Scientist: The starting design is a nanobody, numbered sequentially along its chain: QVQLVESGGGLVQAGDSLRLSCAASGRTVPFSEMGWFRQAPGKERERVASISVFGGRTDYADSVKGRFTISRDNAKRTLYLQMNTLKPEDTAVYYCAAREFLKPPYWGQGTQVTVSS

Its target is a DUF2267 domain-containing protein from Halobacteria: MNFDEFTGEVQHRLELPGTGEAVRATRATMMTLGQRIPADNAEDLAASLPMEVKWYLTDAVDEHGERFDWSTFLDRVAEIEQADPADAAYHARVVVDLVRECVPESDFQQLRDQLPEDEDRGNWGKLFEVVDSGGWSEH

The two are predicted to dock like this:
Amino acid sequence: MNFDEFTGEVQHRLELPGTGEAVRATRATMMTLGQRIPADNAEDLAASLPMEVKWYLTDAVDEHGERFDWSTFLDRVAEIEQADPADAAYHARVVVDLVRECVPESDFQQLRDQLPEDEDRGNWGKLFEVVDSGGWSEH
Amino acid sequence: QVQLVESGGGLVQAGDSLRLSCAASGRTVPFSEMGWFRQAPGKERERVASISVFGGRTDYADSVKGRFTISRDNAKRTLYLQMNTLKPEDTAVYYCAAREFLKPPYWGQGTQVTVSS
């Protein structure tokens, strides 16, 4: 998958009016993730991503990552992409779901392992709500 | 209106190979996910294999791993299932399924695969 395919799929899933909005959502989400997670995890995840998407993720990394919660993540994403917080939250969830489709399951699980889902430890389960709603269900 | 039409089913002997195809019509944008399901007489429908929009994630039922290969061609809007080393237990109606992002799937009418010993 190349960058145009990735951002085109983001645009399609989010029903965005243009590719510019999809690129901004992708960049905001991946840059902010890169700030949060250790450089080793970012590099592993990036190895399977399109070149521009990996640059968003790895350009912002710190060796150990900055500790912050879902609320801070959302504020940063919304600021970077210049979107309402509710839109920014949905954008981030969909971008992360598409990342799940691009990378080995083990690398995605390592990302989840870095992001504590308990409400009092960061509330990162909010990022994975689209990931967790996916799959084949008749019910 | 979306239609999924399976083809390539038939009667074969154990050990043979078959390739199923599923032609999607009624839209030009690739489906978020596609898959093959099967239903043997008196049994519930089960997932055989699934594939993501660009093929980066595939999943297989344990009973077919190493024998079956799912693939898709978005330019032709076609889903494939290569079935190698067929067994009598693989006898079923095989259904193509496709879904949009966060939407219920569309289903084909199915194609019969019969594997005789």

How does it sit?

Colleague: Its CDR loops meet a helical face, while binder Glu33, Phe37, Ala97, Arg99 and Pro105 surround the target's loop residue Trp136. All structures and binding effects here are computed, not measured.

Scientist: Take F54D+R57K+R99Y+F101Y. Phe54 touches target Met1, Glu5 and Glu9; Arg57 and Arg99 hydrogen-bond to the target backbone; Phe101 meets target Arg13, Val94 and Val130. Should this mutant bind worse?

Colleague: Yes, far worse by prediction, with no reliable placement. Aspartate beside the target's glutamates may be unfavorable, but any substitution could contribute.

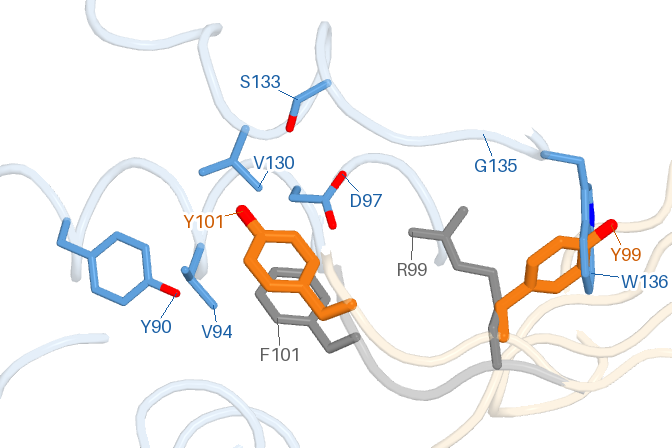
F101Y and R99Y overlaid on the parent's pose near target Val94 and Trp136, with old side chains gray, new ones orange and target residues blue. In every panel, a dashed line is a polar contact in that particular model; the discussion ignores those that don't recur across predictions.

Scientist: Val29 rests against target His12. If I introduce V29T+R57Y+F101E, does binding go down?

Colleague: Yes, predicted binding drops sharply, and the pose is uncertain. Glutamate probably suits the target's valines poorly.

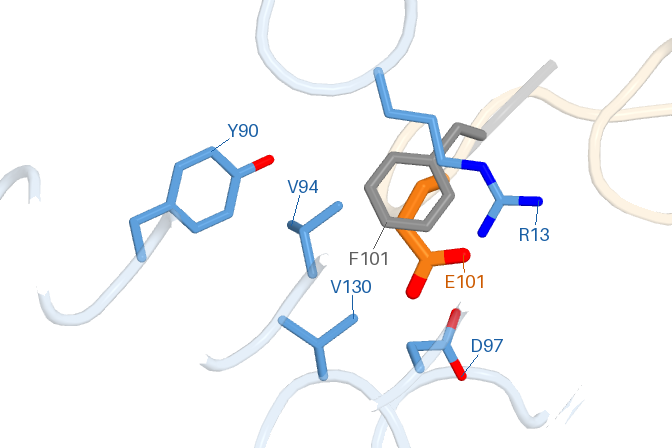
F101E near target Arg13, Val94 and Val130.

Scientist: Ser32 in CDR1 hydrogen-bonds to target Arg13. Would S32K bind weaker or stronger?

Colleague: Stronger, the prediction says, so it becomes the parent. Lys32 forms salt bridges with target Asp97 and Glu101, apparently outweighing repulsion from nearby Arg13 and Arg100.

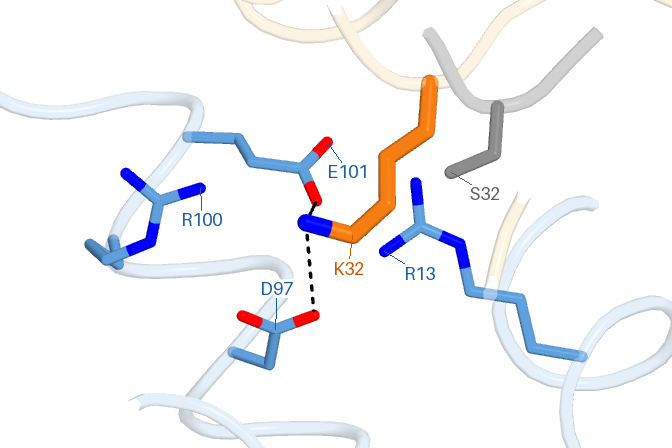
S32K with target Arg13, Asp97, Arg100 and Glu101.

Scientist: Ser52 touches target Glu101, Arg57 bonds to the backbone there, and Leu102 grazes target Tyr90. Say whether S52M+R57M+F101I+L102F hurts or helps.

Colleague: It hurts predicted binding badly. Met57 lacks the arginine's hydrogen bonds, and Ile101 misses target Val94 and Val130. Phe102 settles against target Tyr90, seemingly too little compensation.

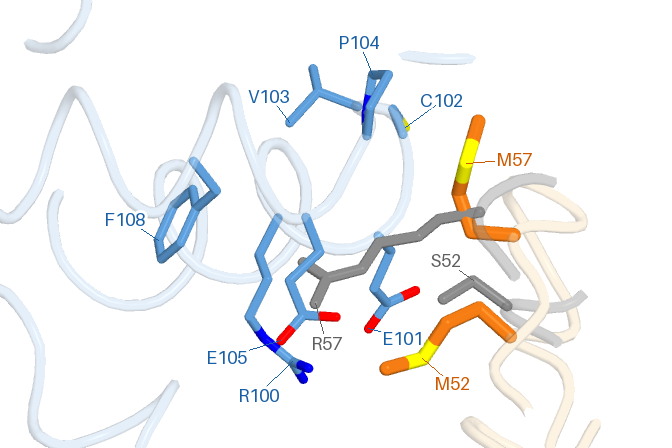
R57M and S52M along target Arg100 to Glu105.

Scientist: Gly56, Ala98 and Pro104 only brush the target, whereas Arg99 contacts its Gly134, Gly135 and Trp136. Should G56I+A98V+R99H+P104F bind worse than the parent?

Colleague: Yes, much worse in the model, which finds no dependable pose. Added bulk might disturb CDR3, though the cause is unresolved.

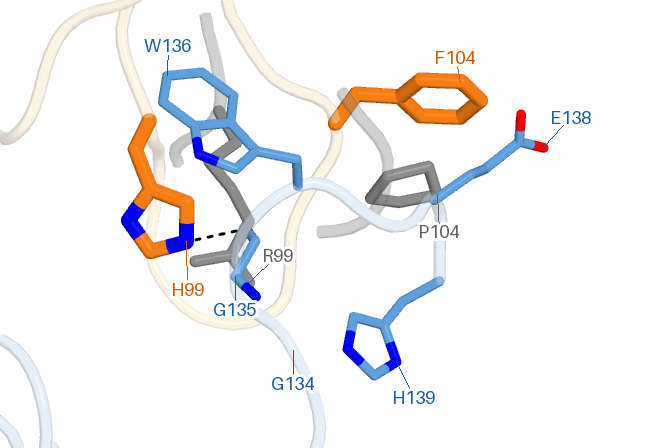
R99H and P104F near target Gly135, Trp136 and His139.

Scientist: Thr28 has no lasting contact, Lys32 has its salt bridges, and Glu33 pairs with target Arg100. With T28N+K32S+E33D, does binding go down?

Colleague: Yes, a steep predicted drop. The salt bridges at 32 and 33 disappear. Aspartate is perhaps too short to reach target Arg100, and it sits near the like-charged Glu101.

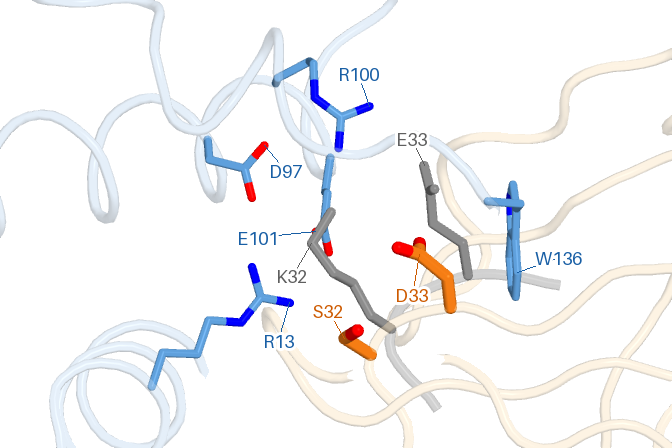
K32S and E33D with target Asp97, Arg100 and Glu101.

Scientist: Pro105 in CDR3 lies against target Trp136 and Ser137. Is P105L weaker or stronger?

Colleague: Much weaker, by prediction, without a trustworthy pose. Proline's compact, rigid ring probably shapes the loop around the tryptophan.

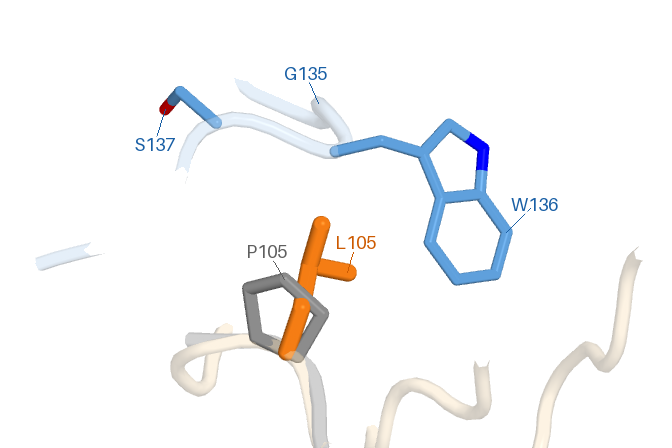
P105L overlaid on the parent's pose beside target Trp136 and Ser137.

Scientist: Pro30 makes no stable contact, Met34 skims target Trp136, Ser52 touches target Glu101 and Gly56 grazes it. Does P30E+M34Y+S52I+G56R hurt or help?

Colleague: It helps predicted binding, and all four carry forward. Ile52 lies against target Glu101, while the other new residues touch little. Binder Arg47 gains a salt bridge to target Glu105, and Phe54 reaches target Cys102. The fit may improve indirectly, but no substitution can claim the credit.

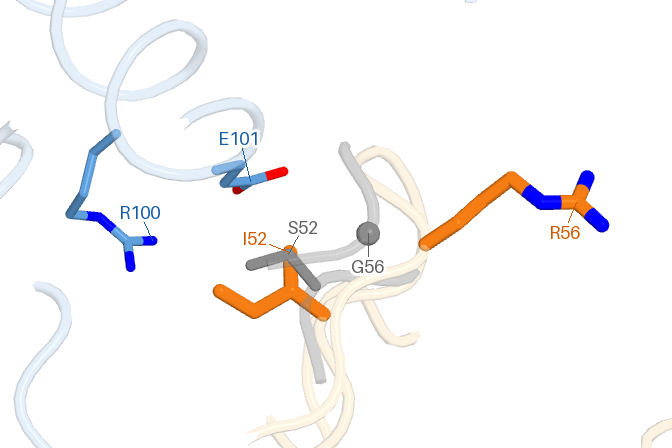
S52I and G56R with target Arg100 and Glu101.

Scientist: Arg99 now hydrogen-bonds to the backbone of target Ser133, Gly134 and Gly135. Should R99K bind worse?

Colleague: No, it is predicted to match the parent, which stays. Lysine keeps the Gly134 bond and the Trp136 contact, which apparently suffice.

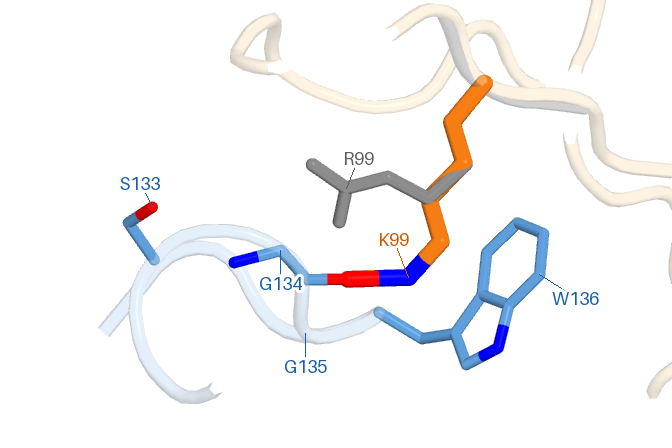
R99K beside target Ser133 to Trp136.

Scientist: Glu30 and Gly55 touch the target lightly, while Phe54 nestles among its Met1, Glu5, Phe6, Glu9, Leu98 and Cys102. If I introduce E30N+F54L+G55A, does binding fall?

Colleague: Yes, heavily in the model. Leu54 retains only target Met1 and Glu9, suggesting it underfills the pocket, though its companions may matter too.

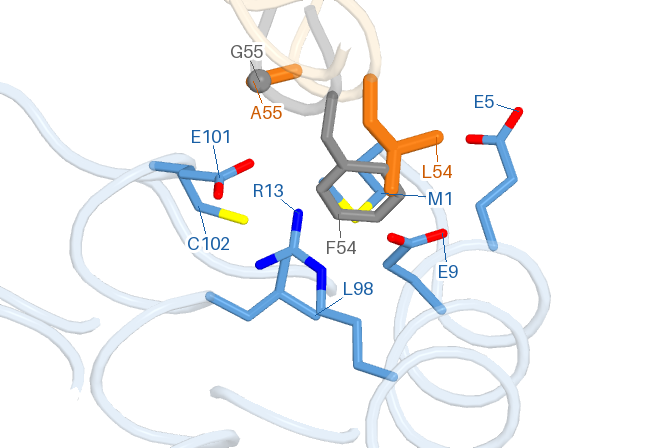
F54L and G55A near target Met1, Glu9, Leu98 and Cys102.

Scientist: Thr28 still has no regular partner. Would T28N alone be weaker or stronger?

Colleague: Probably neither; the predictions are roughly equal, and the parent stays. Asn28 also makes no lasting contact, which likely explains it.

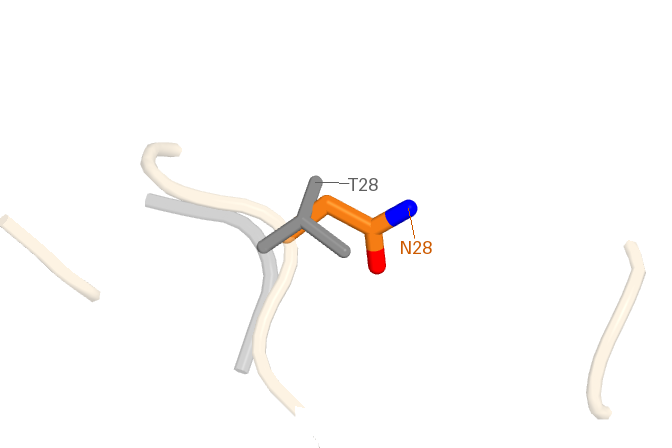
T28N, with no target residue close enough to draw.

Scientist: Asp59 sits against target Glu105, like charges together. Say whether K32P+F54P+G55R+D59S, which also replaces the bridging lysine, the pocket phenylalanine and its neighbor, hurts or helps.

Colleague: It hurts greatly by prediction, leaving no convincing placement. The prolines may distort CDR1 and CDR2 as well as removing contacts.

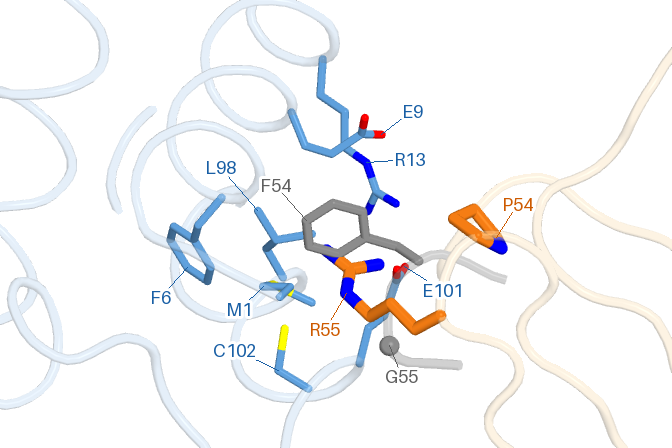
F54P and G55R overlaid on the parent's pose near target Phe6, Leu98 and Cys102.

Scientist: Ile52 touches target Glu101, while Ala97 and Arg99 flank target Trp136. Should I52K+A97M+R99Y bind worse?

Colleague: Yes, the computed loss is large. Neither Met97 nor Tyr99 holds the tryptophan, the backbone bonds from 99 vanish, and Lys52 approaches target Arg100's positive charge. Each could contribute.

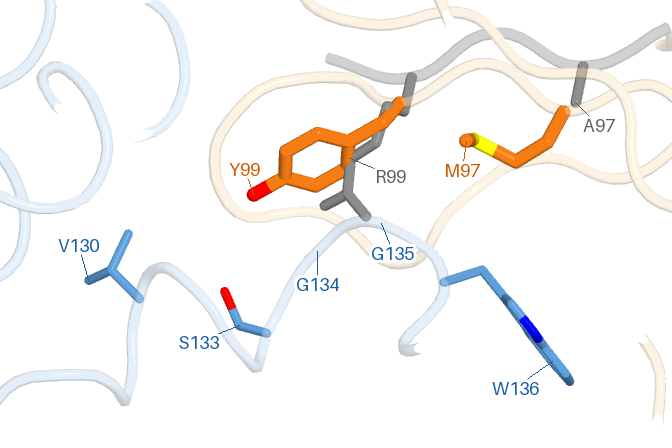
R99Y and A97M near target Gly134 and Trp136.

Scientist: And with only A97M, replacing that alanine against target Trp136, does binding go down?

Colleague: Yes, predicted binding falls steeply, and no pose is credible. Methionine probably takes space the tryptophan needs.

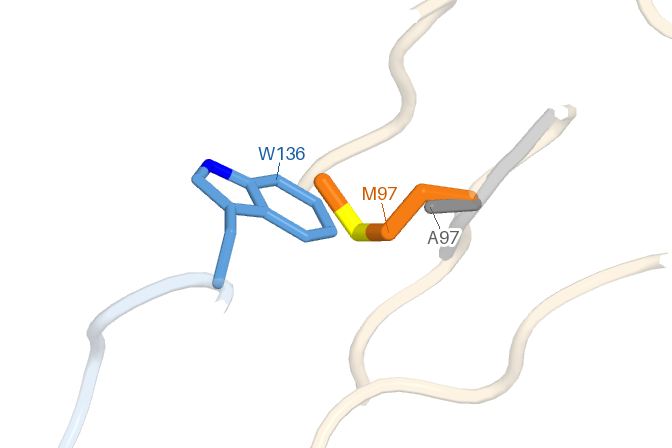
A97M overlaid on the parent's pose beside target Trp136.

Scientist: Leu102 now contacts target Tyr90 and Val130. Would F54M+G55V+R99L+L102M, which also changes the pocket residues and the backbone-binding arginine, be weaker or stronger?

Colleague: Far weaker, the model suggests. Met54 loses target Phe6 and Leu98, Met102 loses Tyr90, and Leu99 touches the target loop without hydrogen-bonding. Greasy side chains alone seem insufficient.

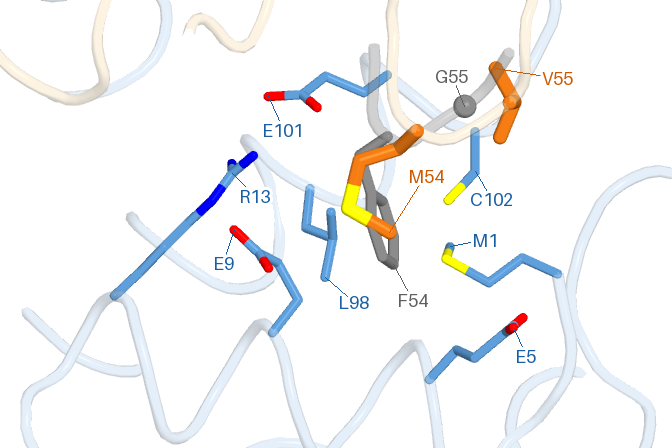
F54M and G55V near target Met1, Leu98 and Cys102.

Scientist: Lys32 bridges to target Asp97 and Glu101, Asp59 faces target Glu105, and Arg99 holds the target loop. Does K32T+D59N+R99K hurt or help?

Colleague: It helps predicted binding, giving a new parent. Thr32 gives up the salt bridges, but also the charge near target Arg13 and Arg100. Asn59 keeps its Glu105 contact without repulsion, and binder Arg57 shifts onto target Cys102, Val103 and Pro104. R99K alone is neutral, so charge relief is a plausible explanation.

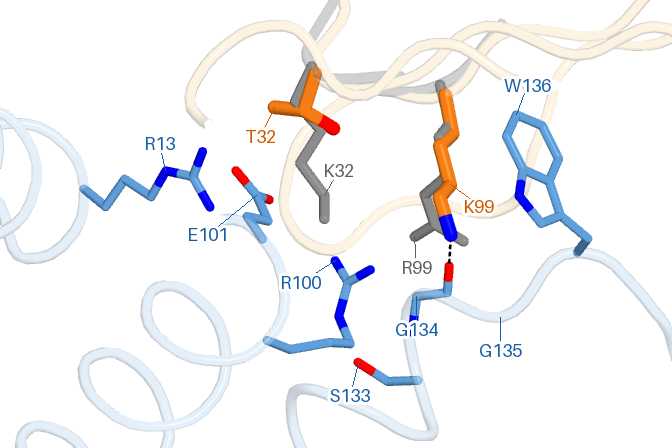
R99K and K32T with target Arg13, Glu101, Gly134 and Trp136.

Scientist: Glu33 pairs with target Arg100, Phe54 fills its pocket, and Arg56 now pairs with target Glu5. Should E33Y+F54N+R56Y bind worse?

Colleague: Yes, predicted binding is far worse, with the pose unsettled. Removing those charges and the aromatic anchor together is the likely cause.

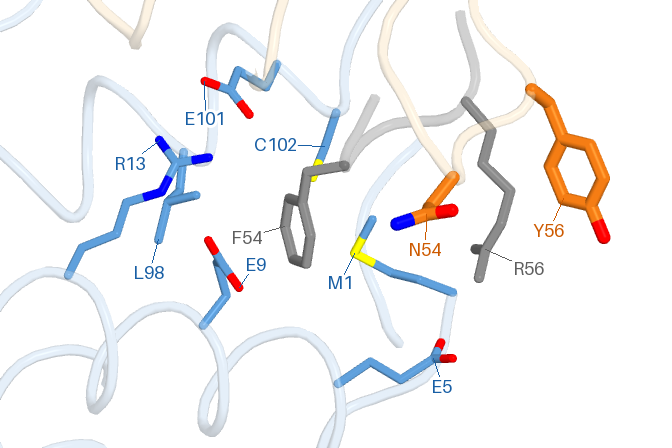
F54N and R56Y overlaid on the parent's pose near target Glu5, Glu9 and Leu98.

Scientist: Which design is best overall?

Colleague: The one carrying P30E+K32T+M34Y+S52I+G56R+D59N+R99K, predicted to bind far better than the start, with a confidently modelled interface: QVQLVESGGGLVQAGDSLRLSCAASGRTVEFTEYGWFRQAPGKERERVASIIVFGRRTNYADSVKGRFTISRDNAKRTLYLQMNTLKPEDTAVYYCAAKEFLKPPYWGQGTQVTVSS

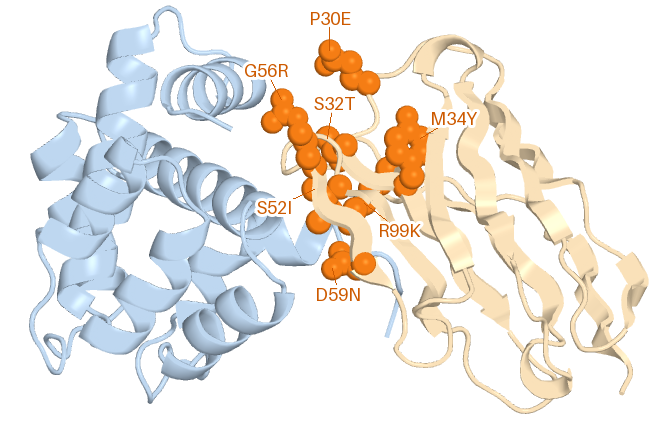
The final complex, target pale blue and binder pale orange, with side chains that differ from the start as orange spheres.

Scientist: What does this target want from a binder?

Colleague: The predictions favor a snug cradle for target Trp136: small Ala97 and rigid Pro105, alongside Glu33, Phe37 and Trp107. Arginine or lysine at 99 bonds to the neighboring target backbone.

On the helices, they favor Phe54 in the pocket by target Phe6 and Leu98, and Phe101 against target Arg13 and Val94. Every mutant replacing either phenylalanine fares badly, though always with other substitutions present.

Around these, binder Glu33, Arg47 and Arg56 complement target Arg100, Glu105 and Glu5, and neutral Asn59 suits the acidic edge. Lysine at 32 helps but is dispensable. Above all, the predictions argue against bulk at 97 or 105, and more tentatively against losing the phenylalanines or the hydrogen-bonding side chain at 99.